The target is an HTH gntR-type domain-containing protein from unclassified Candidatus Omnitrophota.

Target sequence: MINFSIKFQSGVPIYEQIIYAVKKAIVSEQLRPGDTFPSVRELSKDLRINPNTAQKVIAHLVREKLLIIKPGIGSVVSELKEATDLQRKEILDTEIEKLVVEAKRLLINKKEVIDAVKSHWNLDNEE

Starting minibinder sequence: SSERERERLREELKERLLDRALEIVREIIKEAGGKMSDKELDEFELELLYIAVKIVERMVDFIDKEGLVKEVLNQ

Backbone model:
């Protein structure tokens, strides 16, 4: 049974928004490794979405190794794994480069970017 | 870069093949409806999704290793 709500925005596929919400729930420990995740039918009912959309969400979460399918149990939230070299490069080289280029084009300075990263990370801002 | 383009094409291929596989899963589930309990059907669908994801992964890995991603996408 899904217990988080999603406020859908236009212009982005619904299944992508749901996947992102699940990722946020995992990193915030609202969904923990070993937790049971809804079936396609249950997810469709819980979120009031088309069953085809719910199917696509679960398939993508399995593809990203965020869910595993256990016979007799269903879908289960996976343990977090260290990034592969490719995943690390995509985040630290490609996505960070895109962020920096856009920030510089908009005259957003380095300190502002670093402060925002700390805020979203839930890093300790004590000092 | 050519590496970004390769990764983009690889992801596009994964998406296209997964969409096709999901159509097949939906057909199987439709045929199985009424012949299983809801719990059995839910578990059956999850197993089919797992299989579909694994098949697509292996197909994309093979096609990519053979340098055929762009060619397959252009079909």
């Amino acid at each position: 049974m899904i217990n988080f709500s999603i406020k859908f925005q236009s212009g982005v596929p619904i299944y992508e928004q749901i996947i992102y919400a699940v990722k946020k729930a995992i990193v915030s420990e609202q969904l923990r490794p070993g937790d049971t995740f809804p079936s396609v039918r249950e997810l469709s009912k819980d979120l009031r979405i088309n069953p085809n959309t719910a199917q696509k969400v679960i398939a993508h979460l399995v593809r990203e190794k965020l869910l595993i399918i256990k016979p007799g149990i269903g879908s289960v939230v996976s343990e977090l794994k260290e990034a592969t070299d490719l995943q690390r490069k995509e985040i630290l080289d490609t996505e960070i480069e895109k962020l920096v280029v856009e920030a510089k084009r908009l005259l957003i300075n380095k300190k502002e970017v670093i402060d925002a990263v700390k805020s979203h990370w839930n890093l300790d801002n004590e000092e | 870069s050519s590496e970004r383009e390769r990764e983009r094409l690889r992801e596009e291929l994964k998406e296209r093949l997964l969409d096709r596989a999901l159509e097949i899963v939906r057909e199987i589930i439709k045929e199985a409806g009424g012949k299983m309990s809801d719990k059995e059907l839910d578990e059956f669908e999850l197993e089919l999704l797992y299989i579909a994801v694994k098949i697509v992964e292996r197909m994309v890995d093979f096609i990519d290793k053979e340098g055929l991603v762009k060619e397959v996408l252009n079909q």

All structures here are computed models, and the outcomes drawn from them are predictions, not measurements.

## Trial 1: E47→P

What does E47→P do in the binder's second helix?

It ranks worse than the starting design. The glutamate only grazes target I69, and proline makes no steady contact. With so little contact at stake, the likely cause is proline's tendency to disrupt a helix.

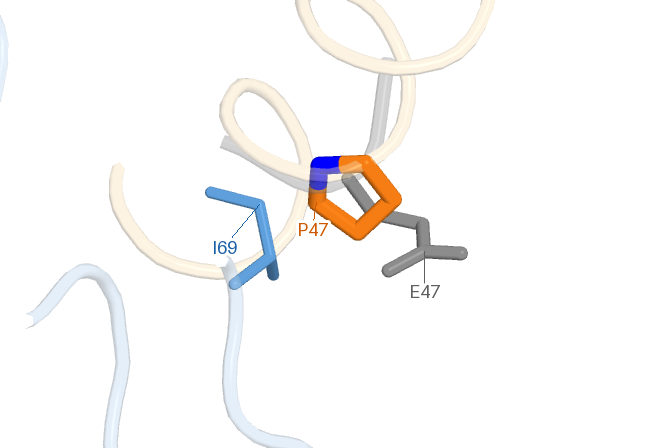
E47→P near target I69, with the old side chain in gray, the new one in orange and target residues in blue. In every panel, a dashed line is a polar contact in that particular model; the discussion ignores those that don't recur across predictions.

## Trial 2: L46→D

How does L46→D, on the same helix, fare?

Predicted affinity decreases. Leucine rests against target I69, G74 and S75, which aspartate hardly reaches. This patch probably prefers a nonpolar partner to a charge that is costly to take out of water.

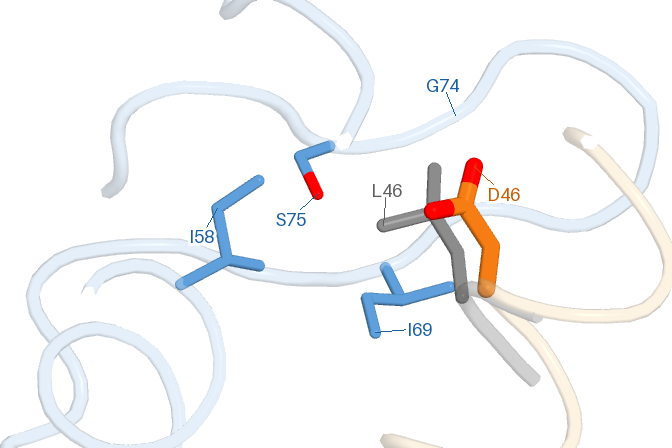
L46→D beside target I58, I69, G74 and S75.

## Trial 3: L49→F

What happens when L49→F puts an aromatic ring on the second helix?

The design ranks far worse. Leucine lies against target Q55 and I58, whereas phenylalanine meets I58, A59 and I69. Some contacts appear elsewhere, but binder E15 loses its hydrogen bonds to target Y15 and H60 and its salt bridge to K56. The larger ring may shift how the whole binder sits.

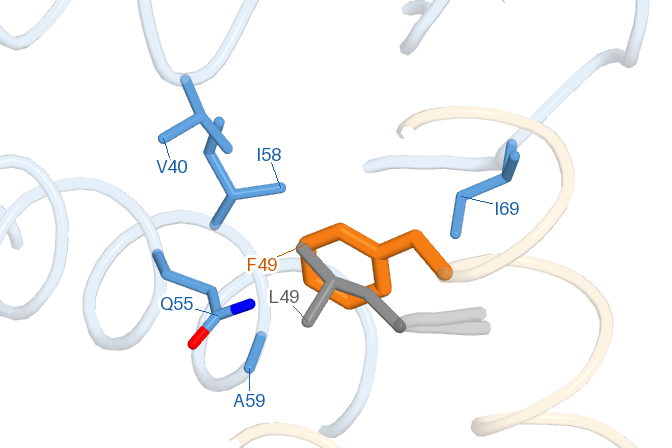
L49→F among target V40, Q55, I58, A59 and I69.

## Trial 4: E45→A

What comes of trimming a second-helix glutamate with E45→A?

Predicted affinity decreases sharply. Glutamate leans on target V40 and hydrogen-bonds to Q55, and alanine keeps neither contact. The position appears to need both reach and a polar tip.

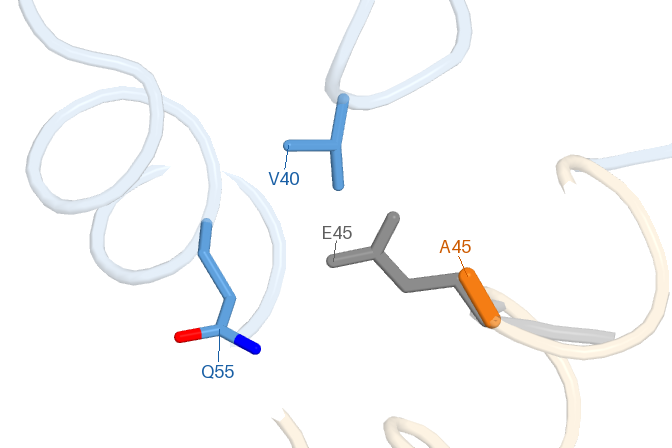
E45→A facing target V40 and Q55.

## Trial 5: E43→Q

How does E43→Q, an acid-to-amide swap in the second helix, turn out?

It ranks better and replaces the start as the best design so far. Glutamate sits against G72 in a target loop, while glutamine contacts P71 and hydrogen-bonds to the backbone of K70 and G74. An amide can donate hydrogen bonds as well as accept them, which plausibly suits this exposed backbone. Elsewhere, binder R4 gains a hydrogen bond to target T94.

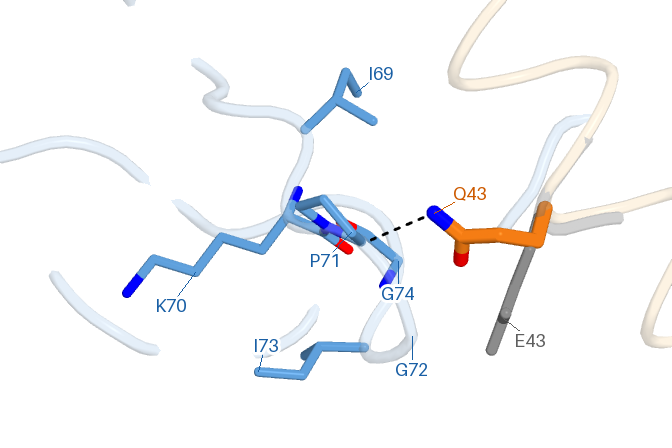
E43→Q alongside target residues I69 through G74.

## Trial 6: L22→Y

With Q43 carried forward, what does L22→Y do in the binder's first helix?

The mutation is predicted to be very harmful. Leucine fits against target Q55, K56 and A59, and tyrosine retains only A59. Binder E15 and D19 also lose their salt bridges to target K56, suggesting that the ring is too bulky to leave its surroundings intact.

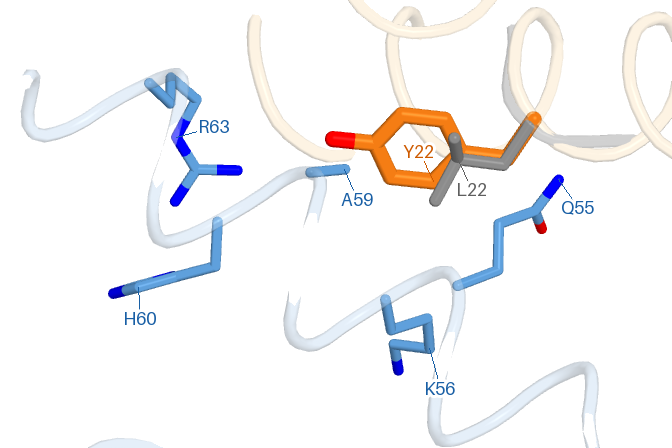
L22→Y near target Q55, K56, A59, H60 and R63.

## Trial 7: D42→T

What is the effect of D42→T, early in the second helix?

It ranks far worse than the best design so far. Aspartate contacts target S39 and forms a salt bridge with R41, while threonine merely brushes them. Losing that charge pair seems to outweigh any relief from repulsion by nearby target E42.

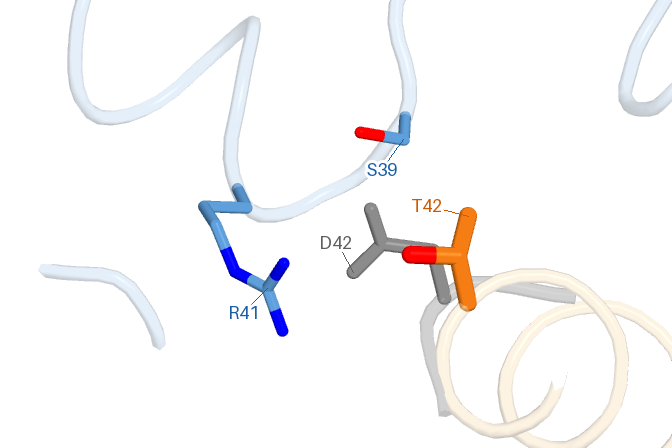
D42→T next to target S39 and R41.

## Trial 8: R26→H

How does the design respond to R26→H in the first helix?

Its predicted affinity decreases. Arginine stretches along target N52 and Q55 and hydrogen-bonds to Q55. The shorter histidine bonds to N52 instead, which apparently does not make up for the lost contacts.

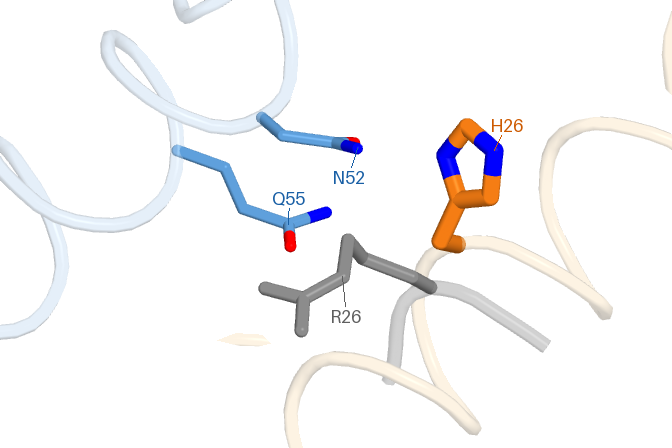
R26→H with target N52 and Q55.

## Trial 9: V25→I

What does the extra carbon of V25→I do in the first helix?

The ranking is about the same, so valine stays. Either side chain only skims target Q55. Binder Y50 gains contact with target V62 while binder V53 loses it with target A59, with no evident net benefit.

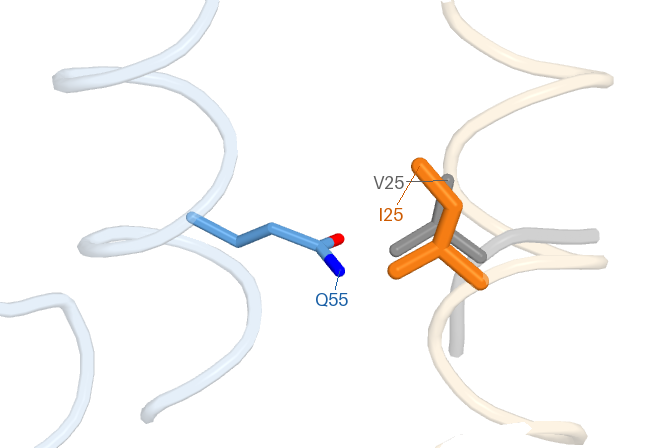
V25→I near target Q55.

## Trial 10: L49→Q

What if L49→Q makes this second-helix position polar?

The design ranks far worse. No reliable model of the bound complex emerges, so glutamine's contacts cannot be compared with leucine's against target Q55 and I58. Taken with the phenylalanine result, this suggests that the site needs both leucine's nonpolar character and its shape.

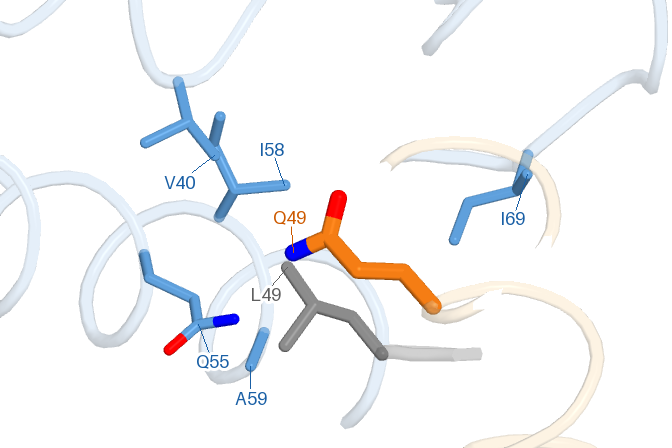
L49→Q with target V40, Q55, I58, A59 and I69.

## Trial 11: V53→I

How does V53→I fare, a turn farther along the second helix?

Predicted affinity decreases greatly. Valine nestles against target A59, V62 and R63, and isoleucine gives up R63. The salt bridges from binder R4 to target E97 and from binder E15 to target K56 also disappear. The space may be so snug that an added carbon displaces distant parts of the binder.

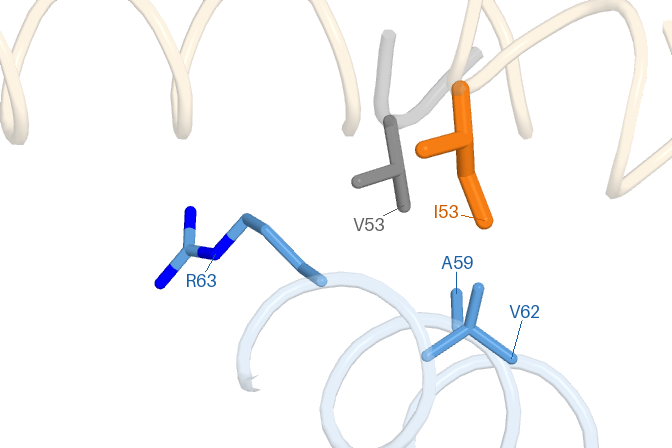
V53→I against target A59, V62 and R63.

## Trial 12: K14→F

What follows when K14→F trades a first-helix charge for a ring?

The mutation is predicted to be helpful and joins Q43 in the best design so far. Lysine scarcely meets target R63, whereas phenylalanine settles against it. Aromatic rings pair well with arginine, and removing a nearby positive charge may also help. The gain comes despite lost contacts, including the salt bridges from binder E15 to target R63 and from binder E57 to target K65.

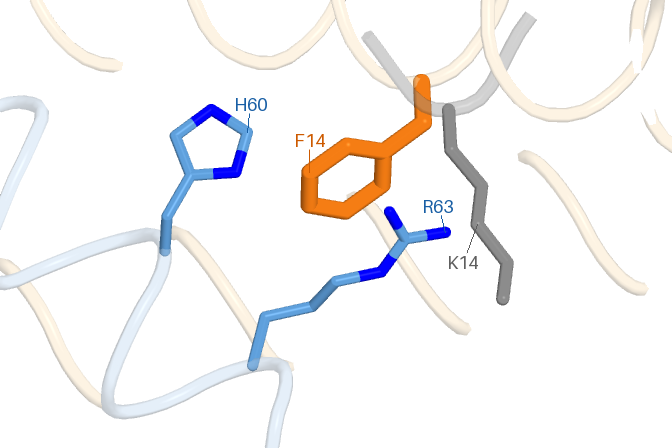
K14→F beside target H60 and R63.

## Trial 13: E47→M

On the binder now carrying F14 and Q43, what does E47→M do?

Predicted affinity holds about steady, and the mutation is not kept. Like glutamate, methionine only grazes target I69 and P71. Binder Q43 moves a backbone hydrogen bond from target K70 to G72 and loses contact with P71, at no apparent cost.

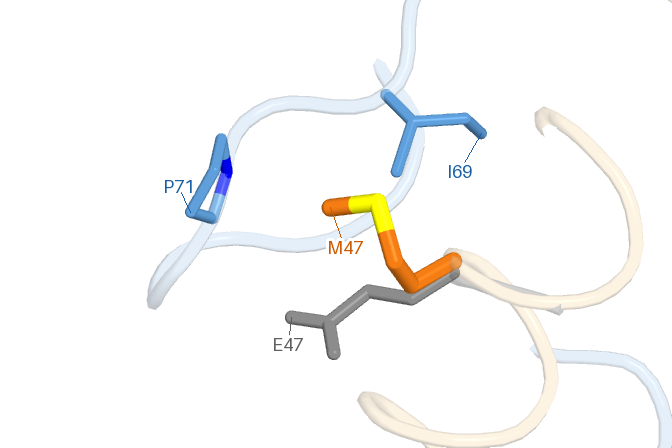
E47→M near target I69 and P71.

## Trial 14: E3→D

How does E3→D, near the binder's N-terminus, affect the ranking?

It leaves it essentially unchanged, so glutamate remains. Glutamate has no stable target contact, and aspartate only just reaches target K89, probably too lightly to matter.

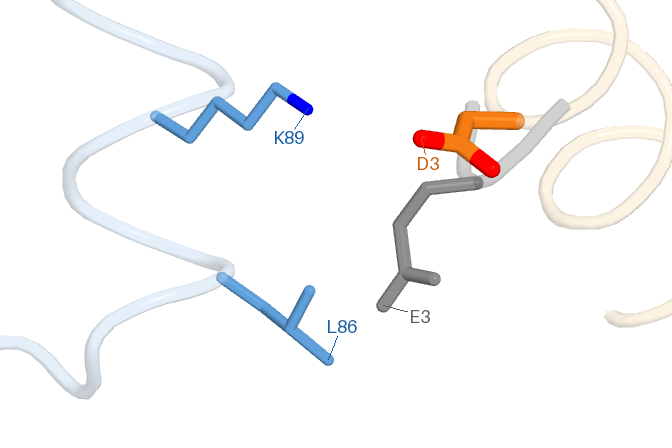
E3→D with target L86 and K89.

## Trial 15: E47→R

What does reversing a second-helix charge with E47→R bring?

It is predicted to be harmless but brings no gain and is dropped. Arginine stays at the fringe of target I69 and P71, as glutamate does, although binder Q43 loses its links to target K70 and P71. Tolerance of either charge and of methionine supports the idea that proline's penalty here comes from the backbone.

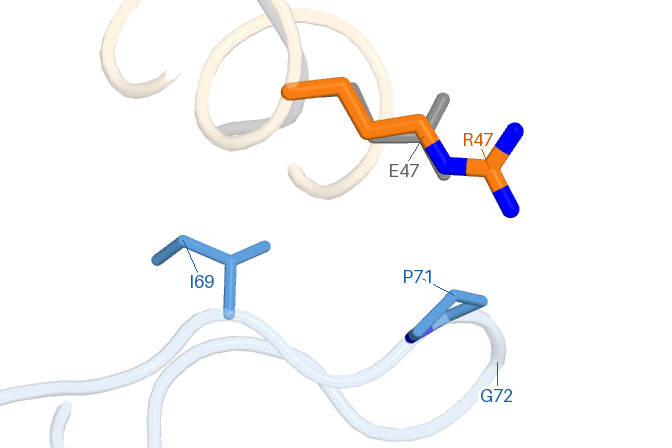
E47→R by target I69, P71 and G72.

## Trial 16: R20→K

What results from R20→K in the first helix?

The design ranks about level, and arginine is retained. Neither side chain holds a contact with the target. A salt bridge appears between binder E3 and target K89 without lifting the ranking.

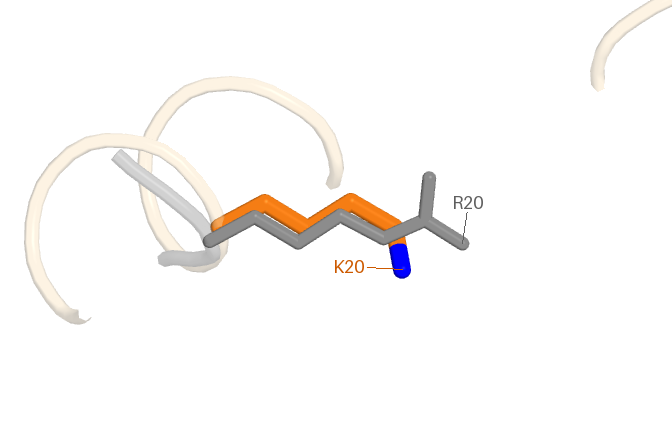
R20→K, with no target residue close enough to be drawn.

## Trial 17: L46→V

How does the smaller side chain of L46→V do in the second helix?

Predicted affinity is about the same, and leucine stays. In the best design so far, leucine touches target I58, I69, G74 and S75, while valine keeps I69 and G74. Binder Q43 also gains a hydrogen bond to the backbone of target I73. Given the aspartate result, nonpolar character seems to matter more here than exact size.

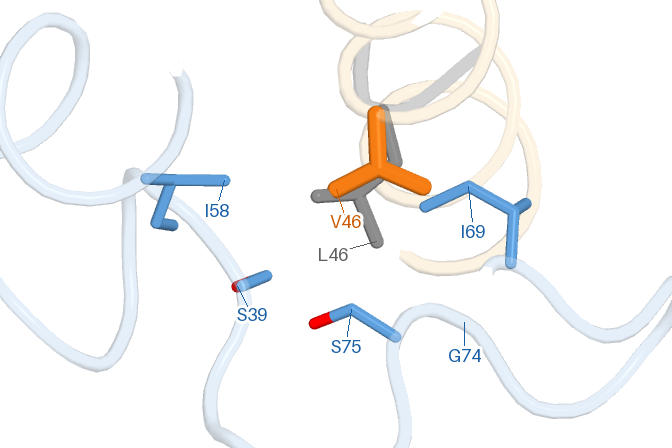
L46→V among target S39, I58, I69, G74 and S75.

## Trial 18: E57→T

What does E57→T change, farther down the second helix?

The ranking hardly moves, and the mutation is not adopted. Glutamate only brushes target R63, and threonine has no lasting contact. Its former salt bridge to target K65 is already absent, so glutamate probably has little to contribute.

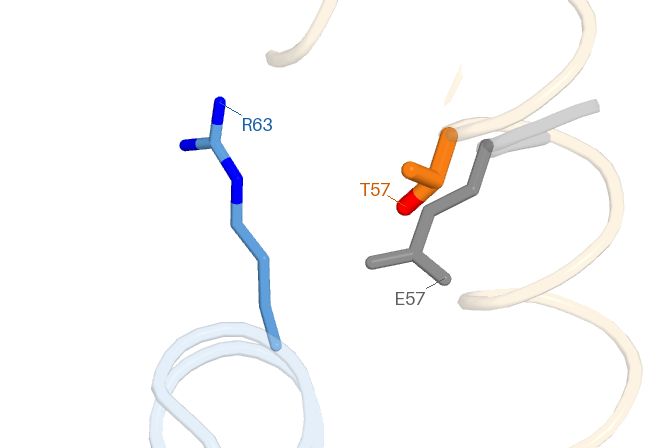
E57→T near target R63.

## The resulting design

Which design ranks best overall?

It is the one carrying K14→F/E43→Q, which ranks far better than the start and has a confidently predicted interface.

Final sequence: SSERERERLREELFERLLDRALEIVREIIKEAGGKMSDKELDQFELELLYIAVKIVERMVDFIDKEGLVKEVLNQ

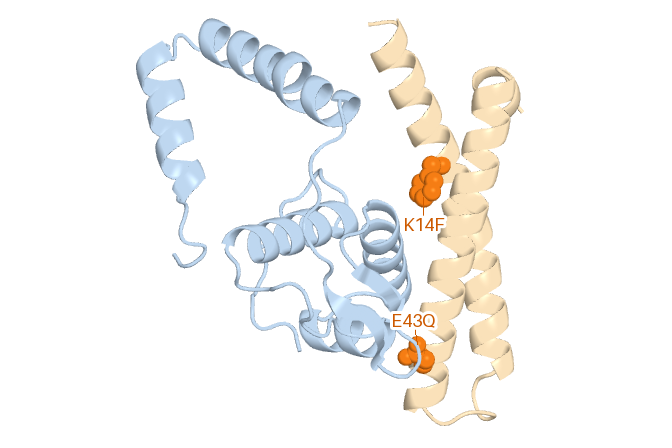
The whole final complex, with the target in pale blue, the binder in pale orange and the side chains from K14→F/E43→Q as orange spheres.

What does this target want from a binder?

The predictions favor a closely fitted aliphatic core, with binder L22, L49 and V53 against the target helix spanning Q55 to R63. Beside it, binder position 46 does well with leucine or valine against target I69 and G74. They also favor an aromatic ring at binder position 14, next to target R63, and an amide at position 43 to bond with the target backbone around K70 to G74.

The polar anchors worth keeping are binder D42 for its charge pairing with target R41, and the long side chains of binder E45 and R26 for their hydrogen bonds to target Q55. The salt bridge from binder E15 to target K56 may matter too: it is not tested directly, but vanishes in several of the poorest designs.

The models disfavor added bulk at binder positions 22, 49 and 53, glutamine at 49, aspartate at 46 and proline at 47. The other swaps tried at peripheral positions 3, 20, 25, 47 and 57 leave predicted affinity about where it is.